The starting design was a nanobody of 126 residues, modelled against one face of a proline iminopeptidase-family hydrolase from Sphingobium yanoikuyae. All structures and outcomes described here were computed, and none was measured in an experiment. Residues are numbered sequentially along each chain, without an antibody numbering scheme.

Target sequence: MPAHAERPVIFYDQLGCGRADAPDEDDIYTIQRSIEEIDAVRATLGLDRVIMLGHSWGALLAVEYVCQERGRGVDRLILSGAMASVPQVMAGFDRLFATMPNGWGDQIHRLEKAGKTGTPEYAALVQAFYDKHVLRVPPTPEALATLASLSMSPAYRVLNGPNEFTITGRIRDWDRRKDLRAITQKTLITTGEFDEITLDCHETLRDGIAGATHLAVMTGCSHLTMNEQPEQYNHLLRDFMNI

Starting nanobody: QVQLVESGGGLVQAGDSLRLSCAASGRAIILDFMAWFRQAPGKEREFVAAIRWSDGTTYYADSVRGRFTISKDNAKNTVNLRMNSLKSEDTAIYYCAASGGIPSKRAYKPEYYLYWGQGTQVTVSS

This is the structural model for those sequences.
Amino acid sequence: MPAHAERPVIFYDQLGCGRADAPDEDDIYTIQRSIEEIDAVRATLGLDRVIMLGHSWGALLAVEYVCQERGRGVDRLILSGAMASVPQVMAGFDRLFATMPNGWGDQIHRLEKAGKTGTPEYAALVQAFYDKHVLRVPPTPEALATLASLSMSPAYRVLNGPNEFTITGRIRDWDRRKDLRAITQKTLITTGEFDEITLDCHETLRDGIAGATHLAVMTGCSHLTMNEQPEQYNHLLRDFMNI
Amino acid sequence: QVQLVESGGGLVQAGDSLRLSCAASGRAIILDFMAWFRQAPGKEREFVAAIRWSDGTTYYADSVRGRFTISKDNAKNTVNLRMNSLKSEDTAIYYCAASGGIPSKRAYKPEYYLYWGQGTQVTVSS
Repeated sequence: MPAHAERPVIFYDQLGCGRADAPDEDDIYTIQRSIEEIDAVRATLGLDRVIMLGHSWGALLAVEYVCQERGRGVDRLILSGAMASVPQVMAGFDRLFATMPNGWGDQIHRLEKAGKTGTPEYAALVQAFYDKHVLRVPPTPEALATLASLSMSPAYRVLNGPNEFTITGRIRDWDRRKDLRAITQKTLITTGEFDEITLDCHETLRDGIAGATHLAVMTGCSHLTMNEQPEQYNHLLRDFMNI
Repeated sequence: QVQLVESGGGLVQAGDSLRLSCAASGRAIILDFMAWFRQAPGKEREFVAAIRWSDGTTYYADSVRGRFTISKDNAKNTVNLRMNSLKSEDTAIYYCAASGGIPSKRAYKPEYYLYWGQGTQVTVSS
């Protein structure tokens, strides 16, 4: 693809996920360390001009990075499964819990109050939520490896918490909604129709970012849109980048 | 992939009416804004009209307000532009454009639309 070939494409795993090294010391898993890692990667690889894509935690980092005035040479942003505020994300979970069938909300609440989150019954409720709002297709071996790596990651537990909708970690108070005007880049904001990070989180980005924004809601997808409809996800990215 | 196909252009006389249609296919994303822009020879592309799919809100350039009507057809996934009381200055290539979510204050701006049709010629003879 000619337009795509004019810029380096660099992928690296989100903090503490995938094939990235994950030291055991909890103190190193901070938002600020991750921001500094982005600069270190760019400097080491000579990446003066980039299009920056962040998904989920990676979108949090991309927003924070530019809000810290580090976005020099970042020509465009792609914010996938994204937010400007973790408190807003958590409020969206409450609305999604109310939509879950078969008394799901009452059941999970009872188990949490009783301290029974380590039970197969609780795990089944978590999986039912994931099947609807996190990954809506049978996982590929790659997706299974990613999810397994995430659940074993000390970074995930320290920064996020025990599962996707229980955010008790260091990111829980992160909120940049008042600072989005600092983002002047042309920005693609993409999400799945059933994303656990609800549409209002993405609308906040669309309305607050100073650069031209495009909000794309992928039909039938949820949070892991790149796994759910990979061909359509890649075409959306190319359309945004003029490929 | 989202594809937009315009139809309905042609040659008409001043005072006539014409109806343009834009069919959207390839539903990878939920489209929310669809719009018509036009470009006359030697001029910049200019906004004509837009409609927000989710609630039916319409937007019009001042030069066409009261003469043109934008509407949607959910069953056919089409957006229509009915152009009444056509004038010679309406002569242009008319482009259909679409995007997901756009801030509504920015609906007039072509840089906020991801997808574009090839255009259809409208010529108004005096």

The nanobody lay along a target strand running from Thr213 to Met218 and against the helix that carries Gln232 to Phe240. In CDR1, the backbones of Arg27 and Ala28 hydrogen-bonded to target Thr219, and that of Ile30 to target Val217. Ala28 also rested on the target's Gln232, Ile29 on its Ala216, Val217 and Leu236, and Ile30 on its Glu193 and Val217.

CDR3 met the other end of the strand, where Gly101 and Glu111 formed backbone hydrogen bonds with target Leu215 and His214, respectively. In the same loop, Pro103 lay against the target's Arg206, Tyr112 against its Ala212, Leu114 against its His214 and Phe240, and Tyr115 against its Asp239. From the framework, Gln1 touched and hydrogen-bonded to target His235. Each variant was made from, and compared with, the best design so far, here called the parent.

The CDR1 mutation Ile30Ser left predicted binding essentially unchanged, and the parent was retained. Serine gave up the isoleucine's packing on target Glu193 and Val217 but kept the backbone hydrogen bond to Val217. Elsewhere, binder Ile29 reached target Met218 and binder Glu111 reached target Ala212. The main chain may therefore matter more than the side chain at position 30, although the new contacts could have offset a loss.

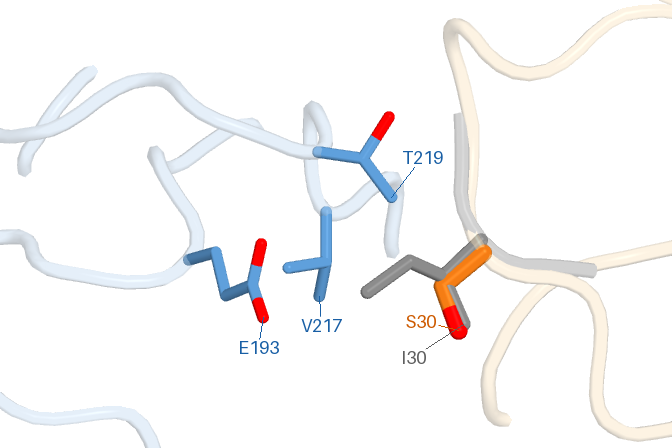
Ile30Ser beside target Glu193, Val217 and Thr219, with the old side chain in gray, the new one in orange and the target's residues in blue. Dashes in these pictures mark polar contacts in a single prediction; the description keeps to bonds found in a majority of the models.

Leu114Tyr/Tyr115Ser, in CDR3, was predicted to weaken binding greatly. In the parent, the leucine sat against target His214 and Phe240 and the tyrosine against target Asp239, whereas the variant could not be placed reliably on the target. A larger, more polar ring may have fitted poorly beside Phe240, or serine may have been too small to cover the helix. Because both changed together, neither could be singled out.

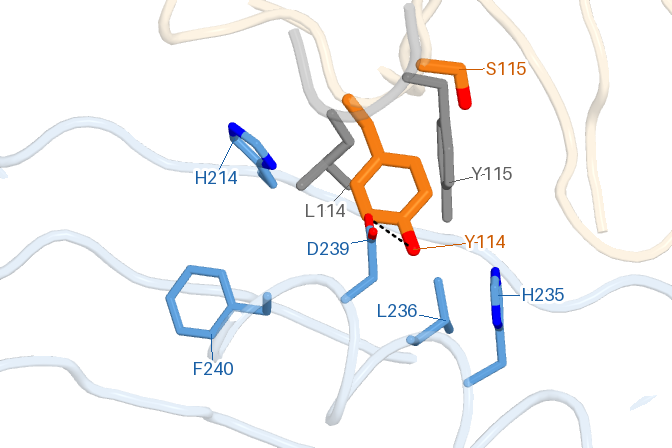
Leu114Tyr/Tyr115Ser with target His214, His235, Leu236, Asp239 and Phe240.

With Tyr112Lys, the nanobody was far less likely to bind, by the model. The CDR3 tyrosine had rested on target Ala212, in the loop leading into the strand, and no dependable binding arrangement emerged with lysine. A flexible, charged chain is probably a poor substitute for a broad ring over this small nonpolar residue.

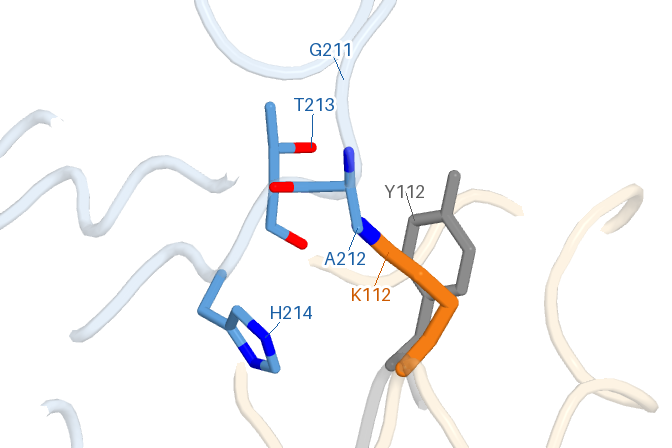
Tyr112Lys, laid onto the parent's pose, with target Gly211, Ala212, Thr213 and His214.

Ala28Ser, in CDR1, was expected to help, and this variant became the parent. Like alanine, serine paired its backbone with target Thr219 and lay against target Gln232. Binder Ile29 gained contact with target Met218, while the hydrogen bond between binder Gly101 and target Leu215 disappeared. A small hydroxyl side chain plausibly suits these polar neighbours, but it formed no new hydrogen bond to the target, so the cause of the gain remained uncertain.

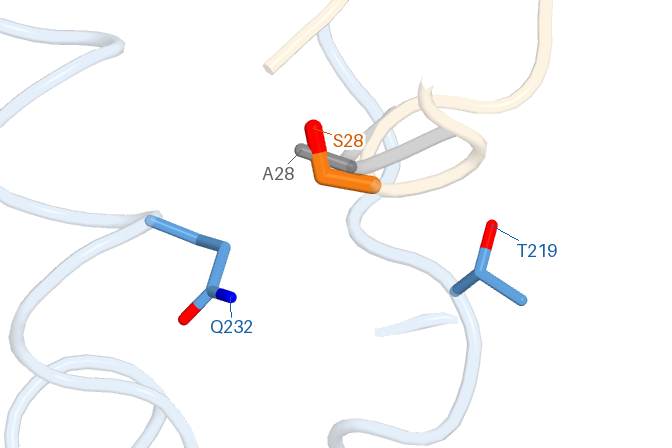
Ala28Ser with target Thr219 and Gln232.

The CDR3 variant Tyr113Leu was predicted to bind much more weakly. Both tyrosine and leucine only grazed target His214. Binder Leu114 lost its contact with target Ile243, and binder Arg106 gained a hydrogen bond to the backbone of target Ile209. These shifts hardly explained so large a loss. One possibility is that the aromatic ring supports the shape of CDR3 and thereby positions its neighbours.

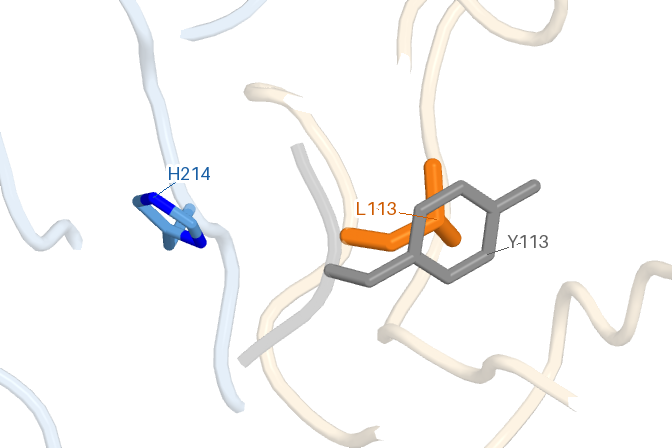
Tyr113Leu with target His214.

Tyr112Ser was expected to hurt. In the current parent the tyrosine covered target Ala212 and Thr213, and serine lost that packing, making a backbone hydrogen bond to target His214 instead. Together with the lysine variant, this suggested that the site favors a broad side chain, for which an extra hydrogen bond does not compensate.

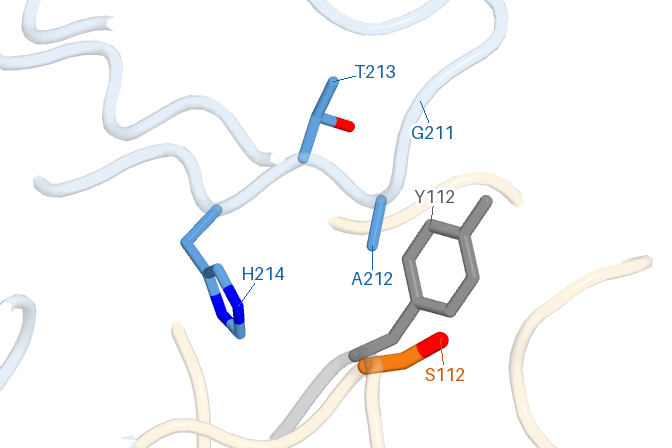
Tyr112Ser with target Gly211, Ala212, Thr213 and His214.

Tyr115Asp sharply reduced the modelled likelihood of binding. The tyrosine had lain against Asp239 on the target helix, and the variant had no well-defined position on the target. Aspartate removed the ring and would bring one negative charge close to another. Loss of the ring was shared with the earlier variant containing Tyr115Ser, and repulsion may have added to it here.

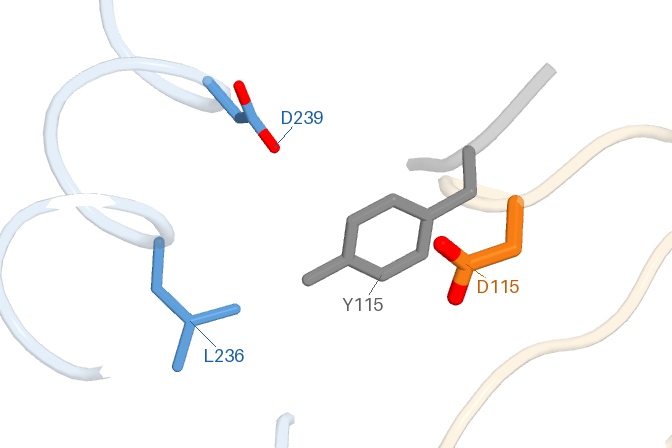
Tyr115Asp with target Leu236 and Asp239.

Ile29Phe/Tyr112Val, which altered CDR1 and CDR3 together, was predicted to bind far more weakly. Ile29 had fitted against target Ala216, Met218 and Leu236, and Tyr112 against target Ala212 and Thr213, but the model could not settle on a complex for the variant. Phenylalanine may have crowded the space between strand and helix. However, other replacements of Tyr112 had been unfavorable alone, so the loss could not be assigned to position 29.

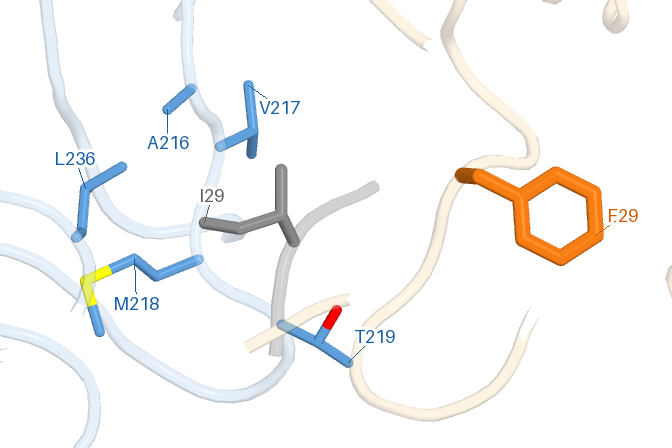
Ile29Phe from the double variant, laid onto the parent's pose, with target Ala216, Val217, Met218, Thr219 and Leu236.

The CDR3 pair Ile102Phe/Glu111Asn was predicted to weaken binding. Ile102 had only brushed target Arg206, and phenylalanine made similarly faint contact with Arg206 and Thr213. Asparagine preserved the backbone hydrogen bond from position 111 to target His214 but, being shorter than glutamate, no longer lay on target Ala212. Binder Arg106 and Tyr112 gained hydrogen bonds to target Thr213 and His214, respectively, while binder Leu114 lost touch with target Ile243. Lost packing may again have outweighed new polar contacts, although the two mutations were not separated.

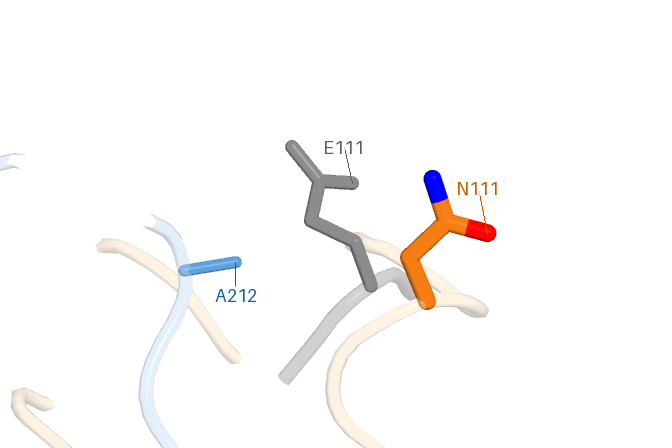
Glu111Asn from the double variant, with target Ala212.

Gly100Met was expected to hurt severely. This CDR3 glycine made only marginal contact with target Leu215, yet with methionine no convincing complex was found. Glycine needs little room and can adopt backbone angles that other residues disfavor, so a long side chain may have collided with the target strand or distorted the loop.

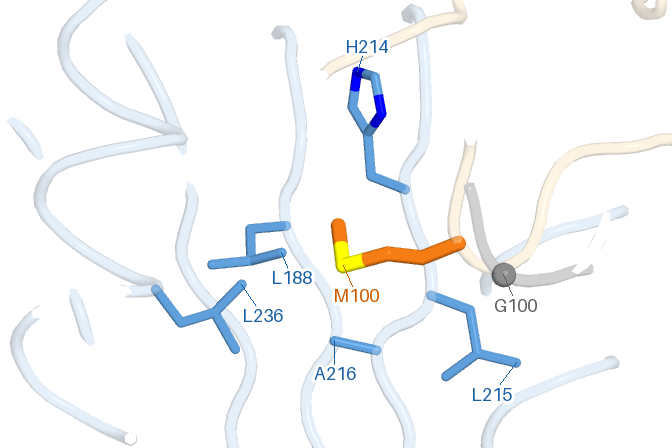
Gly100Met with target Leu188, His214, Leu215, Ala216 and Leu236.

Ile29Met made the nanobody less likely to bind, by the model. Isoleucine had touched target Ala216, Met218 and Leu236, whereas methionine retained only Ala216. The hydrogen bond from binder Gly101 to target Leu215 returned, and binder Tyr115 formed one with target Asp239, but these did not rescue the variant. Hydrophobicity alone was apparently insufficient, and the compact, branched isoleucine seemed better shaped to bridge strand and helix.

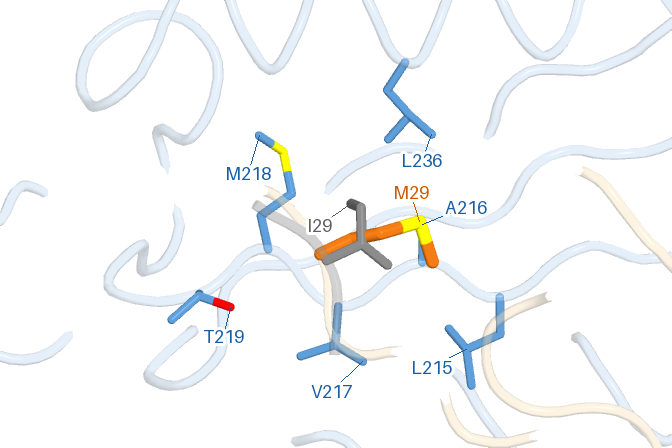
Ile29Met with target Leu215, Ala216, Val217, Met218, Thr219 and Leu236.

Trp53Leu/Pro110Ala was predicted to bind more tightly and was carried forward as the parent, alongside Ser28. Neither position 53 in CDR2 nor position 110 in CDR3 had lasting contact with the target, before or after mutation, so the interface offered no direct explanation. Removing a bulky ring or a rigid proline may have let the loops settle more favorably, but the credit belonged to the pair.

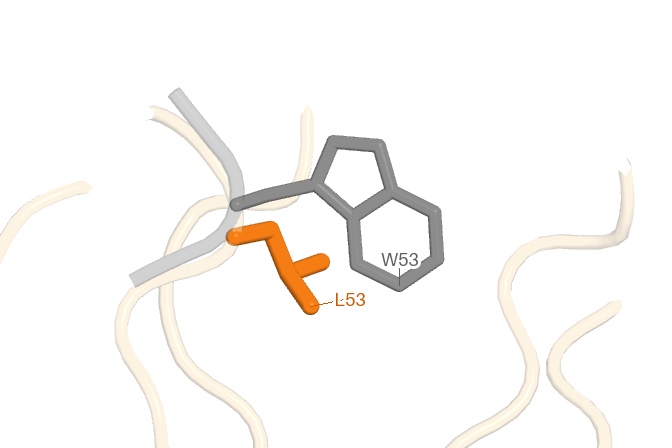
Trp53Leu from the double variant, with no target residue near enough to be drawn.

Predicted binding weakened with Tyr112His. Histidine still rested on target Ala212, as tyrosine did in this parent. Binder Arg106 gained hydrogen bonds to target Thr213 and the backbone of target Arg206, while binder Ile29 lost contact with target Val217. As with lysine and serine, the replacement lacked tyrosine's large ring, which suggested that a smaller, more polar aromatic group does not cover this site as well.

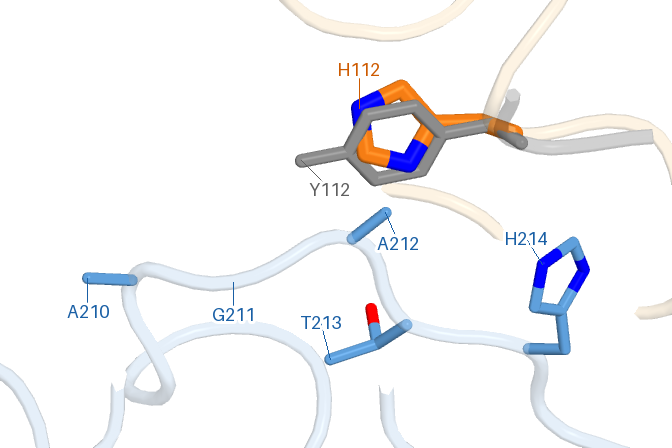
Tyr112His with target Ala210, Gly211, Ala212, Thr213 and His214.

Ser104Thr was predicted to strengthen binding, and it joined the earlier accepted mutations in a new parent. Neither serine nor threonine at this CDR3 position touched the target consistently, so contacts did not account for the gain. Threonine keeps the hydroxyl and adds a branch near the backbone, which might steady the loop next to binder Pro103.

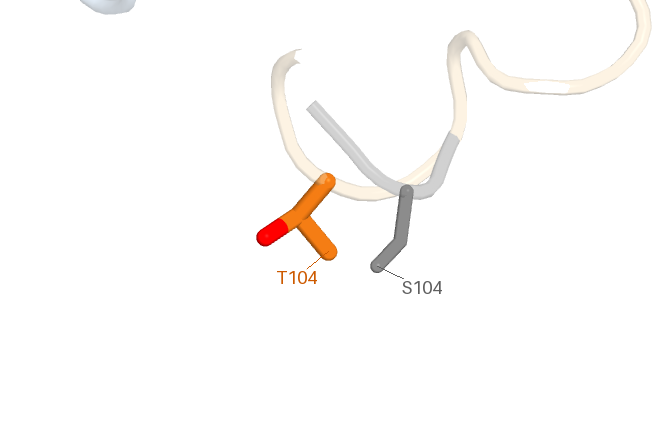
Ser104Thr, with no target residue near enough to be drawn.

The Ile29Arg variant was much less likely to bind, by the model. Isoleucine had been seated on target Ala216, Val217 and Leu236. With arginine the nanobody adopted a different pose, in which the new side chain lay against target Leu199 and formed a salt bridge with target Glu203. The original nonpolar patch probably could not accommodate a long, charged residue, and the salt bridge elsewhere did not make up for leaving it.

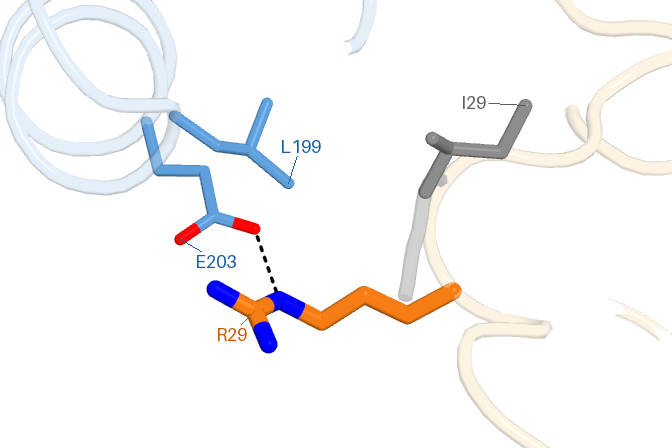
Ile29Arg with target Leu199 and Glu203, the parent being laid onto the new pose.

The best design overall carried Ala28Ser/Trp53Leu/Ser104Thr/Pro110Ala. It was predicted to bind far more tightly than the starting nanobody, and its interface was modelled with confidence. Of the four mutated positions, only 28 was in steady contact with the target.

Final nanobody: QVQLVESGGGLVQAGDSLRLSCAASGRSIILDFMAWFRQAPGKEREFVAAIRLSDGTTYYADSVRGRFTISKDNAKNTVNLRMNSLKSEDTAIYYCAASGGIPTKRAYKAEYYLYWGQGTQVTVSS

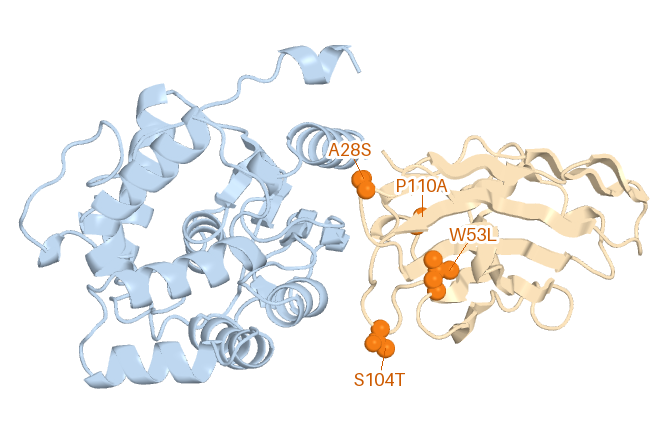
The whole final complex, with the target in pale blue, the nanobody in pale orange and the side chains that differ from the start as orange spheres.

For this target, the predictions favored a binder that hydrogen-bonds through its backbone to the target's His214, Val217 and Thr219 and packs closely around them. In CDR1, they preferred a small polar serine at position 28 beside target Gln232 and a branched, nonpolar isoleucine at 29 on target Ala216, Val217 and Leu236, while position 30 tolerated serine. In CDR3, they favored tyrosine at 112 over target Ala212 and Thr213, tyrosine at 115 against target Asp239, and retention of Gly100 and Tyr113 despite their slight contacts. Binder Leu114, on target Asp239, Phe240 and Ile243, and Glu111, on target Ala212, were also part of the preferred interface but were changed only in pairs. The contacts of binder Gln1 and Pro103 persisted untested.

The predictions disfavored positive charge at binder positions 29 and 112, an acid facing target Asp239, bulk at position 100, and trading close packing for additional hydrogen bonds. They favored leaving the main packing residues intact and seeking gains from small changes at the rim of the interface or at loop positions that do not touch the target.